# Fitting a minibinder to a PaaI family thioesterase

A tryptophan, the only one in the target sequence, sat in a loop at the site we are going to look at. Around it were a helix, a strand rich in isoleucine and glutamate, and a largely acidic C-terminal tail. The target was a PaaI family thioesterase from a Lachnospiraceae bacterium.

Target sequence: MEIIEIKEGYAKAVLRVDERKVNPIGSVHGGCLFTLADTTAGSAATSHGVWMTTLDADIHFMRPALHQKTLYAEANEIKRGANISLYSVSITDEEGAELVRATFTFASLHKPIEDMGPDNENR

The starting design, a helical minibinder of 88 residues: MSAEERFGEALVELLREAARRVPDIAEFFTSHPGFLYYSYGYRKRYGLSNSKFLQILNEARREVERRGLSTLEELIAVAREVARRAAQ

Structure prediction before any mutation:
């Protein structure tokens, strides 16, 4: 998968479907779809430059991802609080049909992500 | 050095640090969300646009996958090569 856009509180990803990502009936594995949603939401959450940790998520598989070549994920910020933030994710096919909807709750660790380099860790 | 090339050297430092902690540095580089988030933080330090950051990250990941690269030295070389190209 590739993240193709990041803005404050927003991210978009693309997933190229291959035979390793599908179950025996040709549907994309639910775990693969969750990983796409999670990484896209995480990118939107960290777009503000602070480490975030997932508190919970829910995911709804509304349509099977059958015979798909490409899937798109978009994460949108629902709410940015001082400690808690919420994001929605929609996964669509090439025609724009929504296959999956998810909601992610993140907690801020209040720690700038650029400060995690070796010099910042060392003392 | 350009902002892109300085960012490339920051990716090299991240790869060296990560290689001491992760069992598969190539998988971490190409697939692990942690590499994405740490490298995104470095983009801010060097003033890269989100577009340029994604260009470098995605191109480097594709190259590692396409060539089947697996060693820290190979990943470092790709990070530098892609950053240099992005600076042009």
């Amino acid at each position: 998968m590739e993240i193709i856009e990041i803005k404050e509180g927003y991210a978009k990803a693309v997933l190229r479907v291959d035979e390793r990502k599908v179950n025996p009936i040709g549907s994309v594995h639910g775990g693969c779809l969750f990983t796409l949603a999670d990484t896209t939401a995480g990118s939107a959450a960290t777009s503000h430059g602070v480490w975030m940790t997932t508190l919970d998520a829910d995911i709804h598989f509304m349509r099977p991802a059958l015979h798909q070549k490409t899937l798109y994920a978009e994460a949108n910020e629902i709410k940015r609080g001082a400690n808690i933030s919420l994001y929605s994710v929609s996964i669509t096919d090439e025609e724009g049909a929504e296959l999956v909807r998810a909601t992610f709750t993140f907690a801020s660790l209040h720690k700038p992500i650029e400060d995690m380099g070796p010099d910042n860790e060392n003392r | 050095m350009s902002a892109e090339e300085r960012f490339g050297e920051a990716l090299v430092e991240l790869l060296r640090e990560a290689a001491r902690r992760v069992p598969d540095i190539a998988e971490f580089f190409t697939s692990h969300p942690g590499f994405l988030y740490y490298s995104y933080g470095y983009r801010k330090r060097y003033g890269l646009s989100n577009s340029k950051f994604l260009q470098i990250l995605n191109e480097a990941r594709r190259e590692v996958e396409r060539r089947g690269l697996s060693t820290l030295e190979e990943l470092i070389a790709v990070a530098r090569e892609v950053a240099r190209r992005a600076a042009q």

Every structure and effect here came from computational prediction of the interface, and nothing was measured. Each candidate was made from the best design so far, which I will call the template, and compared with it. Changes were always in the binder.

## Arg21→Lys/Arg62→Gly

Arg21, in helix 1, had no steady partner, while Arg62, in helix 4, formed a salt bridge with target Glu2. Honestly, the mutant looked like a large step backward in the prediction. It could not be placed reliably on the target. Losing the bridge and putting flexible glycine into a helix may both have hurt.

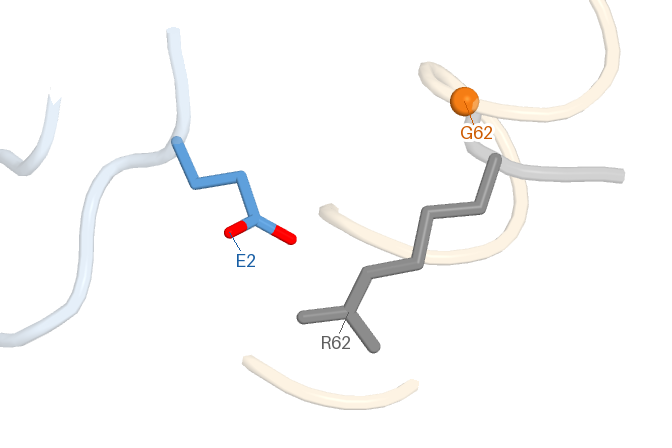
Arg62→Gly beside target Glu2, with the old side chain gray, the new one orange and target residues blue. The close-ups each come from a single predicted structure, whose polar contacts are dashed; the text follows the consensus of the predictions, so the two can differ.

## Gly41→Arg/Leu54→Phe

Gly41, in helix 3, grazed target Ile113 and Glu114, and Leu54, in helix 4, lay along the target strand from Ile3 to Ile6. This variant, set against the template, was predicted to be a far weaker binder. No dependable pose emerged, perhaps because the larger side chains lacked room.

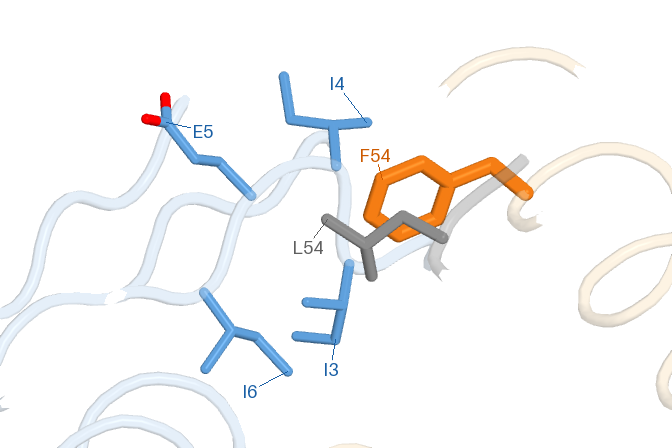
Leu54→Phe with target Ile3, Ile4, Glu5 and Ile6.

## Gly34→Asp/Tyr37→Arg/Tyr42→Lys

All three changes fell in helix 3. Gly34 had no regular contact, Tyr37 rested on target Gly42 and Trp51, and binder Tyr42 brushed target Glu114, Gly117 and Pro118. The binder with these changes was a stronger predicted hit, and became the template.

The pose shifted. Arg37 stayed against Trp51, Lys42 skimmed Glu114, and binder Arg20 gained a salt bridge to target Asp119. That bridge may have helped offset two costs: binder Tyr40 lost a hydrogen bond to the target Ser47 backbone, and binder Asp34 and Glu17 approached like charges on the tail.

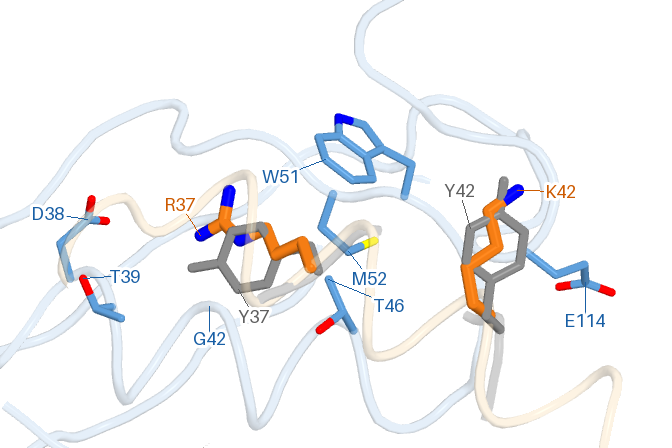
Tyr37→Arg/Tyr42→Lys with target Gly42, Thr46, Trp51 and Glu114.

## Phe28→Tyr/Leu57→Phe

Neither Phe28, in helix 2, nor Leu57, in helix 4, consistently touched the target. In the prediction, this mutant honestly looked like an improvement, and both changes were carried forward.

Tyr28 just reached target Pro118, binder Ala18 settled against the same proline, and Phe57 stayed out of contact. Binder Arg21, however, lost a salt bridge to target Asp119. The contacts gave no clear explanation, though the binder's own packing may have improved.

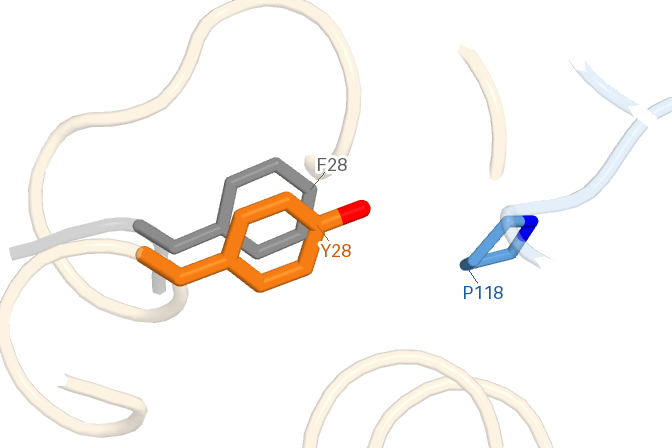
Phe28→Tyr near target Pro118.

## Ala18→Ile/Tyr38→Phe

Ala18, in helix 1, sat against target Pro118. Tyr38, in helix 3, touched target Trp51 and Met116 through Pro118, and hydrogen-bonded to Glu121. Set against the template, the variant was a much weaker binder as modelled.

Phe38 kept most of the packing but, lacking a hydroxyl, lost Glu121. Ile18 only grazed Pro118, and the bridge from binder Arg20 to target Asp119 disappeared. The hold on the tail had probably loosened.

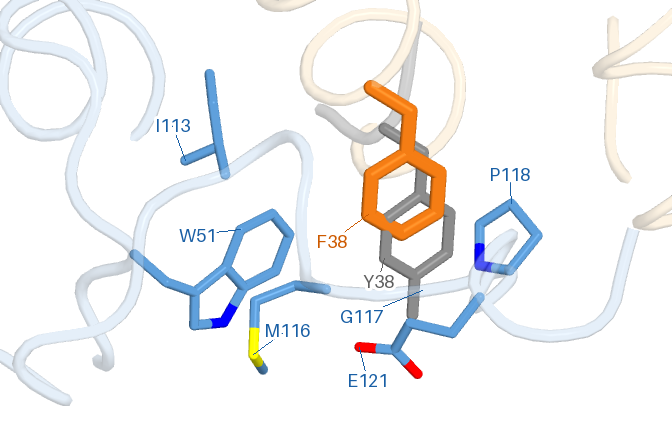
Tyr38→Phe with target Trp51, Met116, Pro118 and Glu121.

## Leu14→Met/Arg37→Tyr/Asn50→Phe

Leu14, in helix 1, brushed target Gly117 and Pro118, and Arg37 lay on target Thr46 and Trp51. Asn50, in helix 4, hydrogen-bonded to the backbone of target Ile6. The binder with these changes was a far weaker predicted hit, with no trustworthy pose. A phenylalanine side chain cannot make that hydrogen bond, but this was only one possible cause.

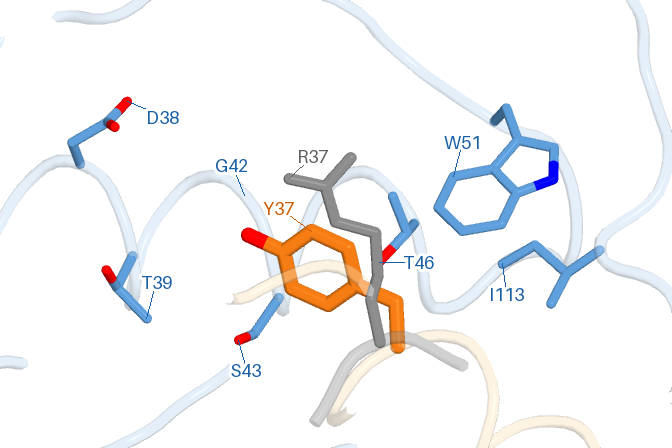
Arg37→Tyr with target Thr39, Gly42, Thr46 and Trp51.

## Glu17→Tyr/Arg21→Met/Asn58→Leu

In helix 1, Glu17 touched target Pro118 and Asp119, and Arg21 hydrogen-bonded to the Pro118 backbone. Asn58, in helix 4, bonded to the backbone of target Ile3. Honestly, the computed result looked like a long step backward. The binder's placement became uncertain, plausibly because methionine and leucine could not replace those side-chain hydrogen bonds.

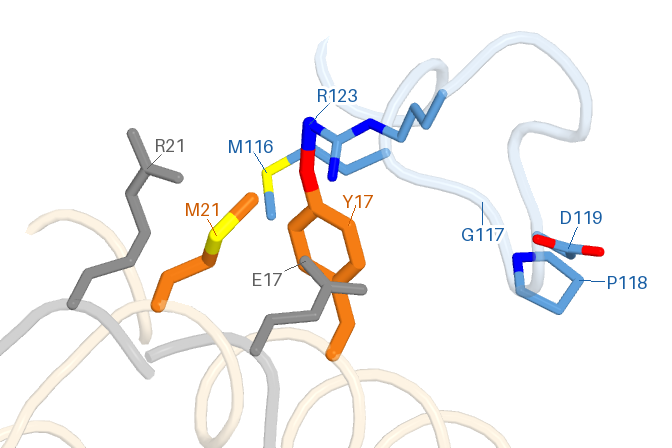
Glu17→Tyr/Arg21→Met with target Pro118, Asp119 and Arg123.

## Tyr40→Ile/Gly41→Met/Asn50→Lys

Tyr40, in helix 3, spanned target Ile6 and Ser47. Gly41 lay by target Ile113, and Asn50 held the Ile6 backbone. Compared with the template, this variant was expected to bind far more weakly. It had no reliable pose to inspect, but a lost aromatic surface, crowding at 41 and a positive charge near target Lys7 were all suspects.

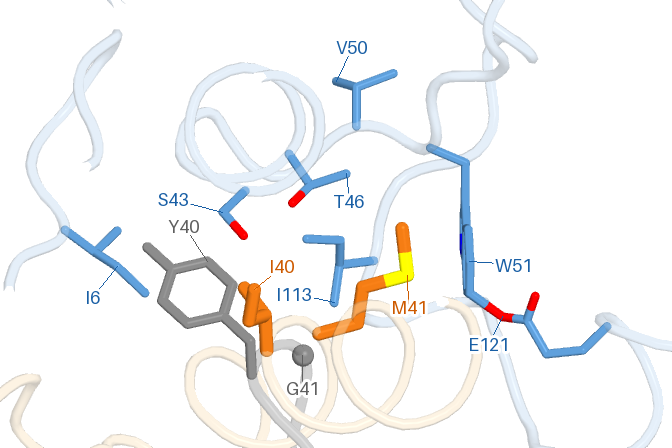
Tyr40→Ile/Gly41→Met with target Ile6, Thr46, Trp51 and Ile113.

## Gly41→Arg/Lys42→Leu/Leu54→Val

Gly41 lightly touched target Ile113 and Glu114, Lys42 now hydrogen-bonded to the Glu114 backbone, and Leu54 covered the target strand. The binder carrying this trio was a much weaker hit in the prediction.

In a shifted pose, Arg41 pressed on Glu114, Leu42 lost steady contact, and Val54 reached only target Ile4. Valine was probably too short, and bulk at 41 may have displaced the binder.

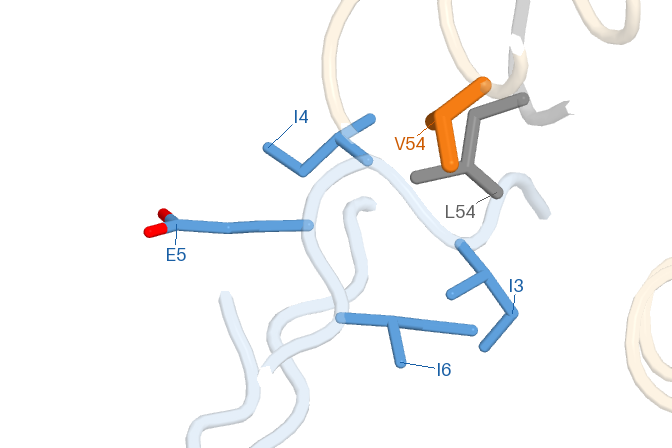
Leu54→Val with target Ile3 through Ile6.

## Tyr38→Glu/Leu48→Ile/Val78→Ala

Tyr38 linked target Trp51 with the tail, including Glu121. Leu48, in a loop, and Val78, in helix 5, had no steady target contact. Honestly, this mutant looked like an improvement as modelled, and it became the template.

The pose moved again. Glu38 lay against target Trp51 and Ile113, binder Asp34 reached Trp51, and binder Arg37 gained contact with target Gly42 and a hydrogen bond to the Thr39 backbone. Binder Glu17 let go of the tail. My reading is that tail contacts were traded for a better seat on the target helix, although the two remote changes may have contributed.

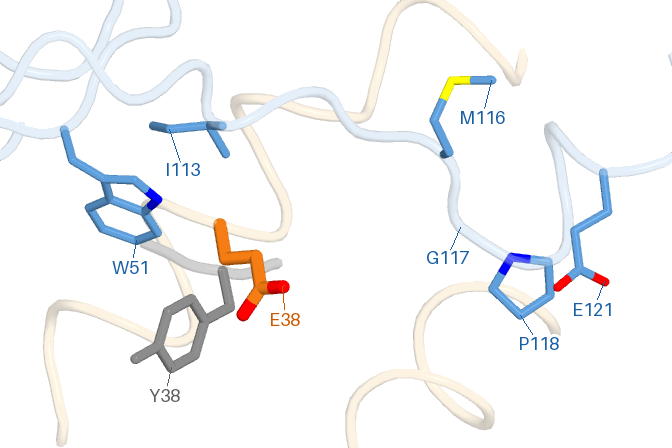
Tyr38→Glu with target Trp51, Ile113, Pro118 and Glu121.

## Ala10→Gly/Arg45→Glu/Arg62→His

Ala10, in helix 1, had no regular partner. Arg45, in helix 3, formed a salt bridge with target Glu114, as Arg62 did with target Glu2. The variant, set against the template, was a far weaker predicted binder and could not be positioned with confidence. Reversing one charge and largely removing the other probably broke both bridges.

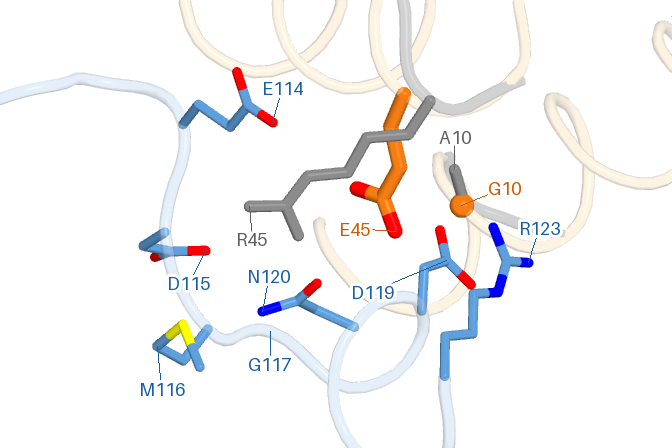
Arg45→Glu/Ala10→Gly laid onto the template's pose, with target Glu114, Asp115 and Asp119.

## Tyr28→Phe/Arg37→Tyr/Glu38→Phe

Tyr28 was by now out of steady contact. Arg37 lay along the target helix and Trp51, and Glu38 touched target Trp51 and Ile113. The binder with these changes was predicted to be a weaker hit than the template.

Phe28 stayed clear, Tyr37 reproduced arginine's contacts, and Phe38 exchanged Ile113 for target Met116. Binder Lys42 also left Ile113, while gaining hydrogen bonds to the tail backbone. Contact with Ile113 may have mattered more than those gains.

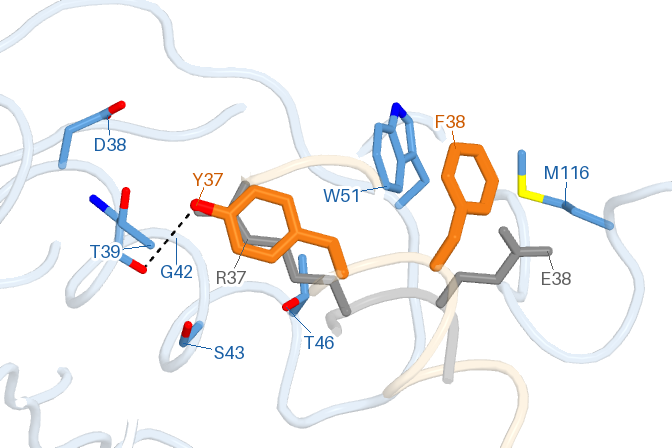
Arg37→Tyr/Glu38→Phe with target Thr39, Thr46, Trp51 and Met116.

## Glu13→Tyr/Pro33→Met

Glu13, in helix 1, made no lasting contact, while Pro33, in helix 3, rested on target Thr39. Frankly, the prediction looked like a major step backward. No convincing pose was found. Proline may have both shaped its helix and fitted snugly against Thr39, but its effect was not isolated.

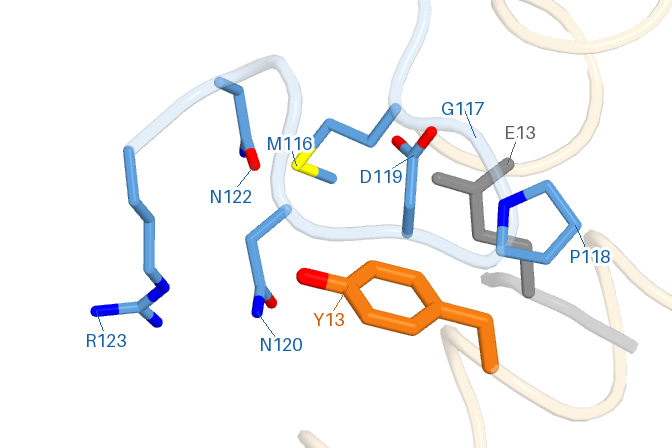
Glu13→Tyr with target Met116 through Asn120, Asn122 and Arg123.

## Asp34→Tyr/Arg45→His

Asp34 leaned on target Trp51, and Arg45 paired with target Glu114. Against the template, this variant was computed to be a much weaker binder.

Tyr34 still met Trp51, but His45 scarcely reached Glu114, and binder Glu38 and Lys42 both lost target Ile113. Histidine, shorter and mostly neutral, was probably a poor substitute for arginine.

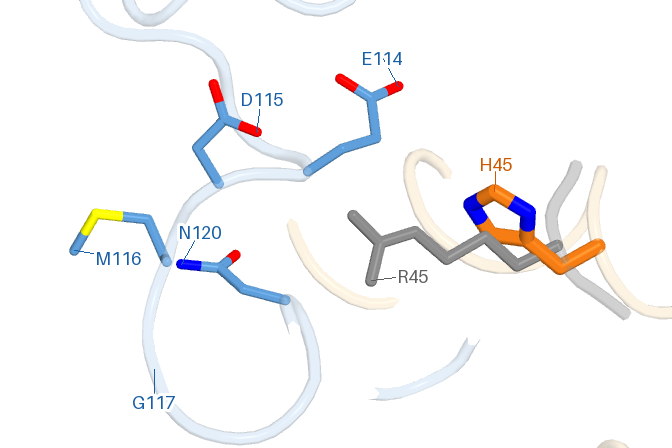
Arg45→His with target Glu114, Asp115 and Met116.

## Ala10→Asp/Glu13→Tyr/Glu38→Met

Ala10 and Glu13 had no steady partners, whereas Glu38 touched target Trp51 and Ile113. The binder with all three changes was a far weaker predicted hit.

Asp10 came close to target Asp119, Tyr13 met target Gly117, and Met38 kept only Trp51. Binder Lys42 lost Ile113 as well. Repulsion from the acidic tail and withdrawal from Ile113 were both plausible causes.

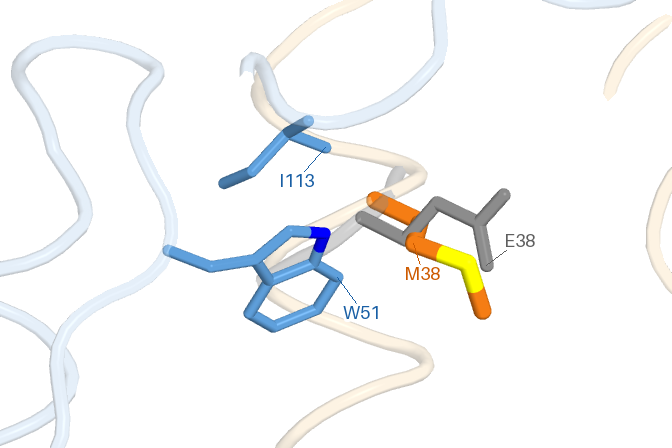
Glu38→Met with target Trp51 and Ile113.

## Glu13→Arg/Gly41→Lys/Arg45→Leu

Glu13 lacked a regular contact, Gly41 skimmed target Ile113 and Glu114, and Arg45 bridged to Glu114. Honestly, the modelled mutant looked like a big step backward, with no credible pose. Leucine could not keep the bridge, and positive charges placed elsewhere apparently did not compensate. Lys41 may also have crowded the interface.

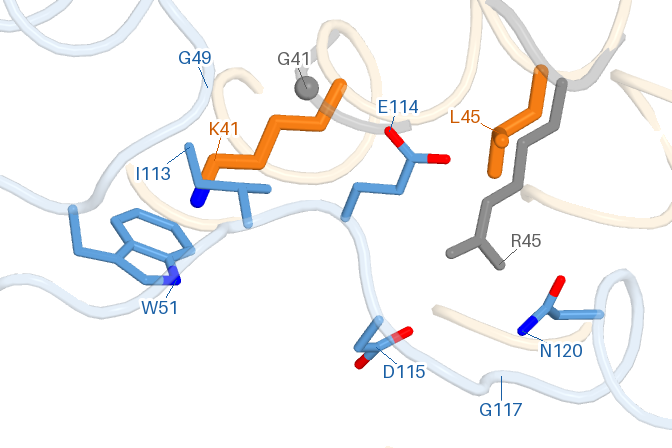
Arg45→Leu/Gly41→Lys laid onto the template's pose, with target Trp51, Ile113 and Glu114.

## Ser39→Ala/Asn50→Asp

Binder Ser39, in helix 3, had no consistent contact, and Asn50 hydrogen-bonded to the target Ile6 backbone. The variant, set against the template, was a stronger predicted binder, and both changes were kept.

Ala39 stayed out of contact. Asp50 gave up the hydrogen bond and only brushed target Ile6 and Lys7, while binder Arg43 gained a bond to the target Ser47 backbone. A negative charge near Lys7 may have helped, as may alanine's preference for helices.

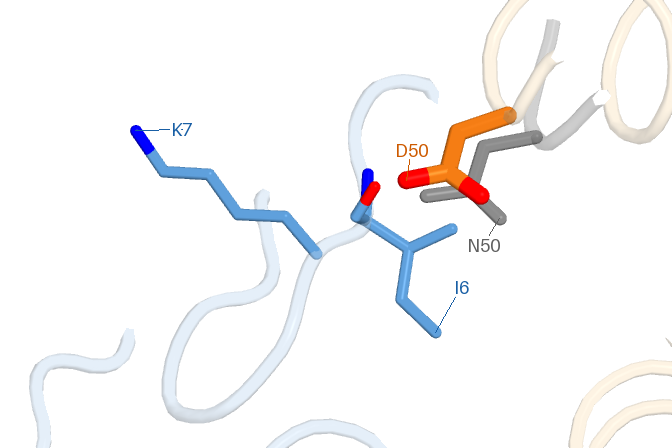
Asn50→Asp with target Ile6 and Lys7.

## Lys42→Ala/Asp50→Lys

Lys42 lay across target Ile113 and Glu114, and Asp50 sat lightly by target Ile6 and Lys7. The binder with this pair was a far weaker hit by prediction, and its position was unresolved. Alanine probably gave up the packing, while Lys50 would have faced a like charge.

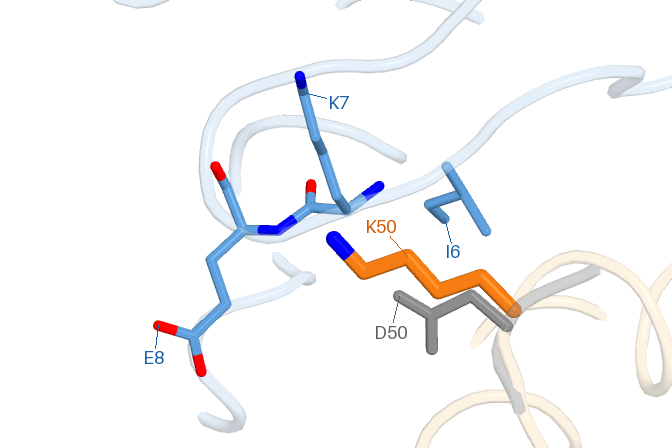
Asp50→Lys laid onto the template's pose, with target Ile6, Lys7 and Glu8.

## What the predictions favored

The best design was the candidate that added Ser39→Ala/Asn50→Asp, and its confidently predicted interface ranked far above that of the start. It also carried Gly34→Asp/Tyr37→Arg/Tyr42→Lys, Phe28→Tyr/Leu57→Phe and Tyr38→Glu/Leu48→Ile/Val78→Ala.

Final sequence: MSAEERFGEALVELLREAARRVPDIAEYFTSHPDFLREAYGKRKRYGISDSKFLQIFNEARREVERRGLSTLEELIAAAREVARRAAQ

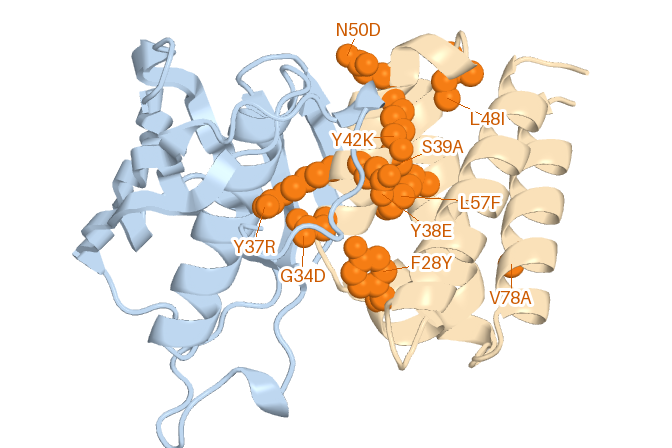
The final complex, with the target pale blue, the binder pale orange and side chains that differ from the start as orange spheres.

So what did this target want? Changes always came in groups, so single-position preferences remain inferences, but helices 3 and 4 carried the interface.

In helix 3, the predictions favored long, charged side chains that could also pack: Arg37 along the target helix and Trp51, Glu38 against target Trp51 and Ile113, and Lys42 over target Ile113 and Glu114. Compact Pro33 met target Thr39, and aromatic Tyr40 met target Ile6 and Ser47. In helix 4, they favored leucine at 54 across the target strand, Asn58 bonding to its backbone, and a small polar or acidic residue at 50. Salt bridges joined binder Arg43, Arg45 and Arg62 to target Glu8, Glu114 and Glu2, respectively, and binder Asp34 to target Arg123.

The predictions disfavored candidates that enlarged binder Gly41, resized Leu54, removed Arg45 or Arg62, put phenylalanine or methionine at 38, or put lysine or phenylalanine at 50.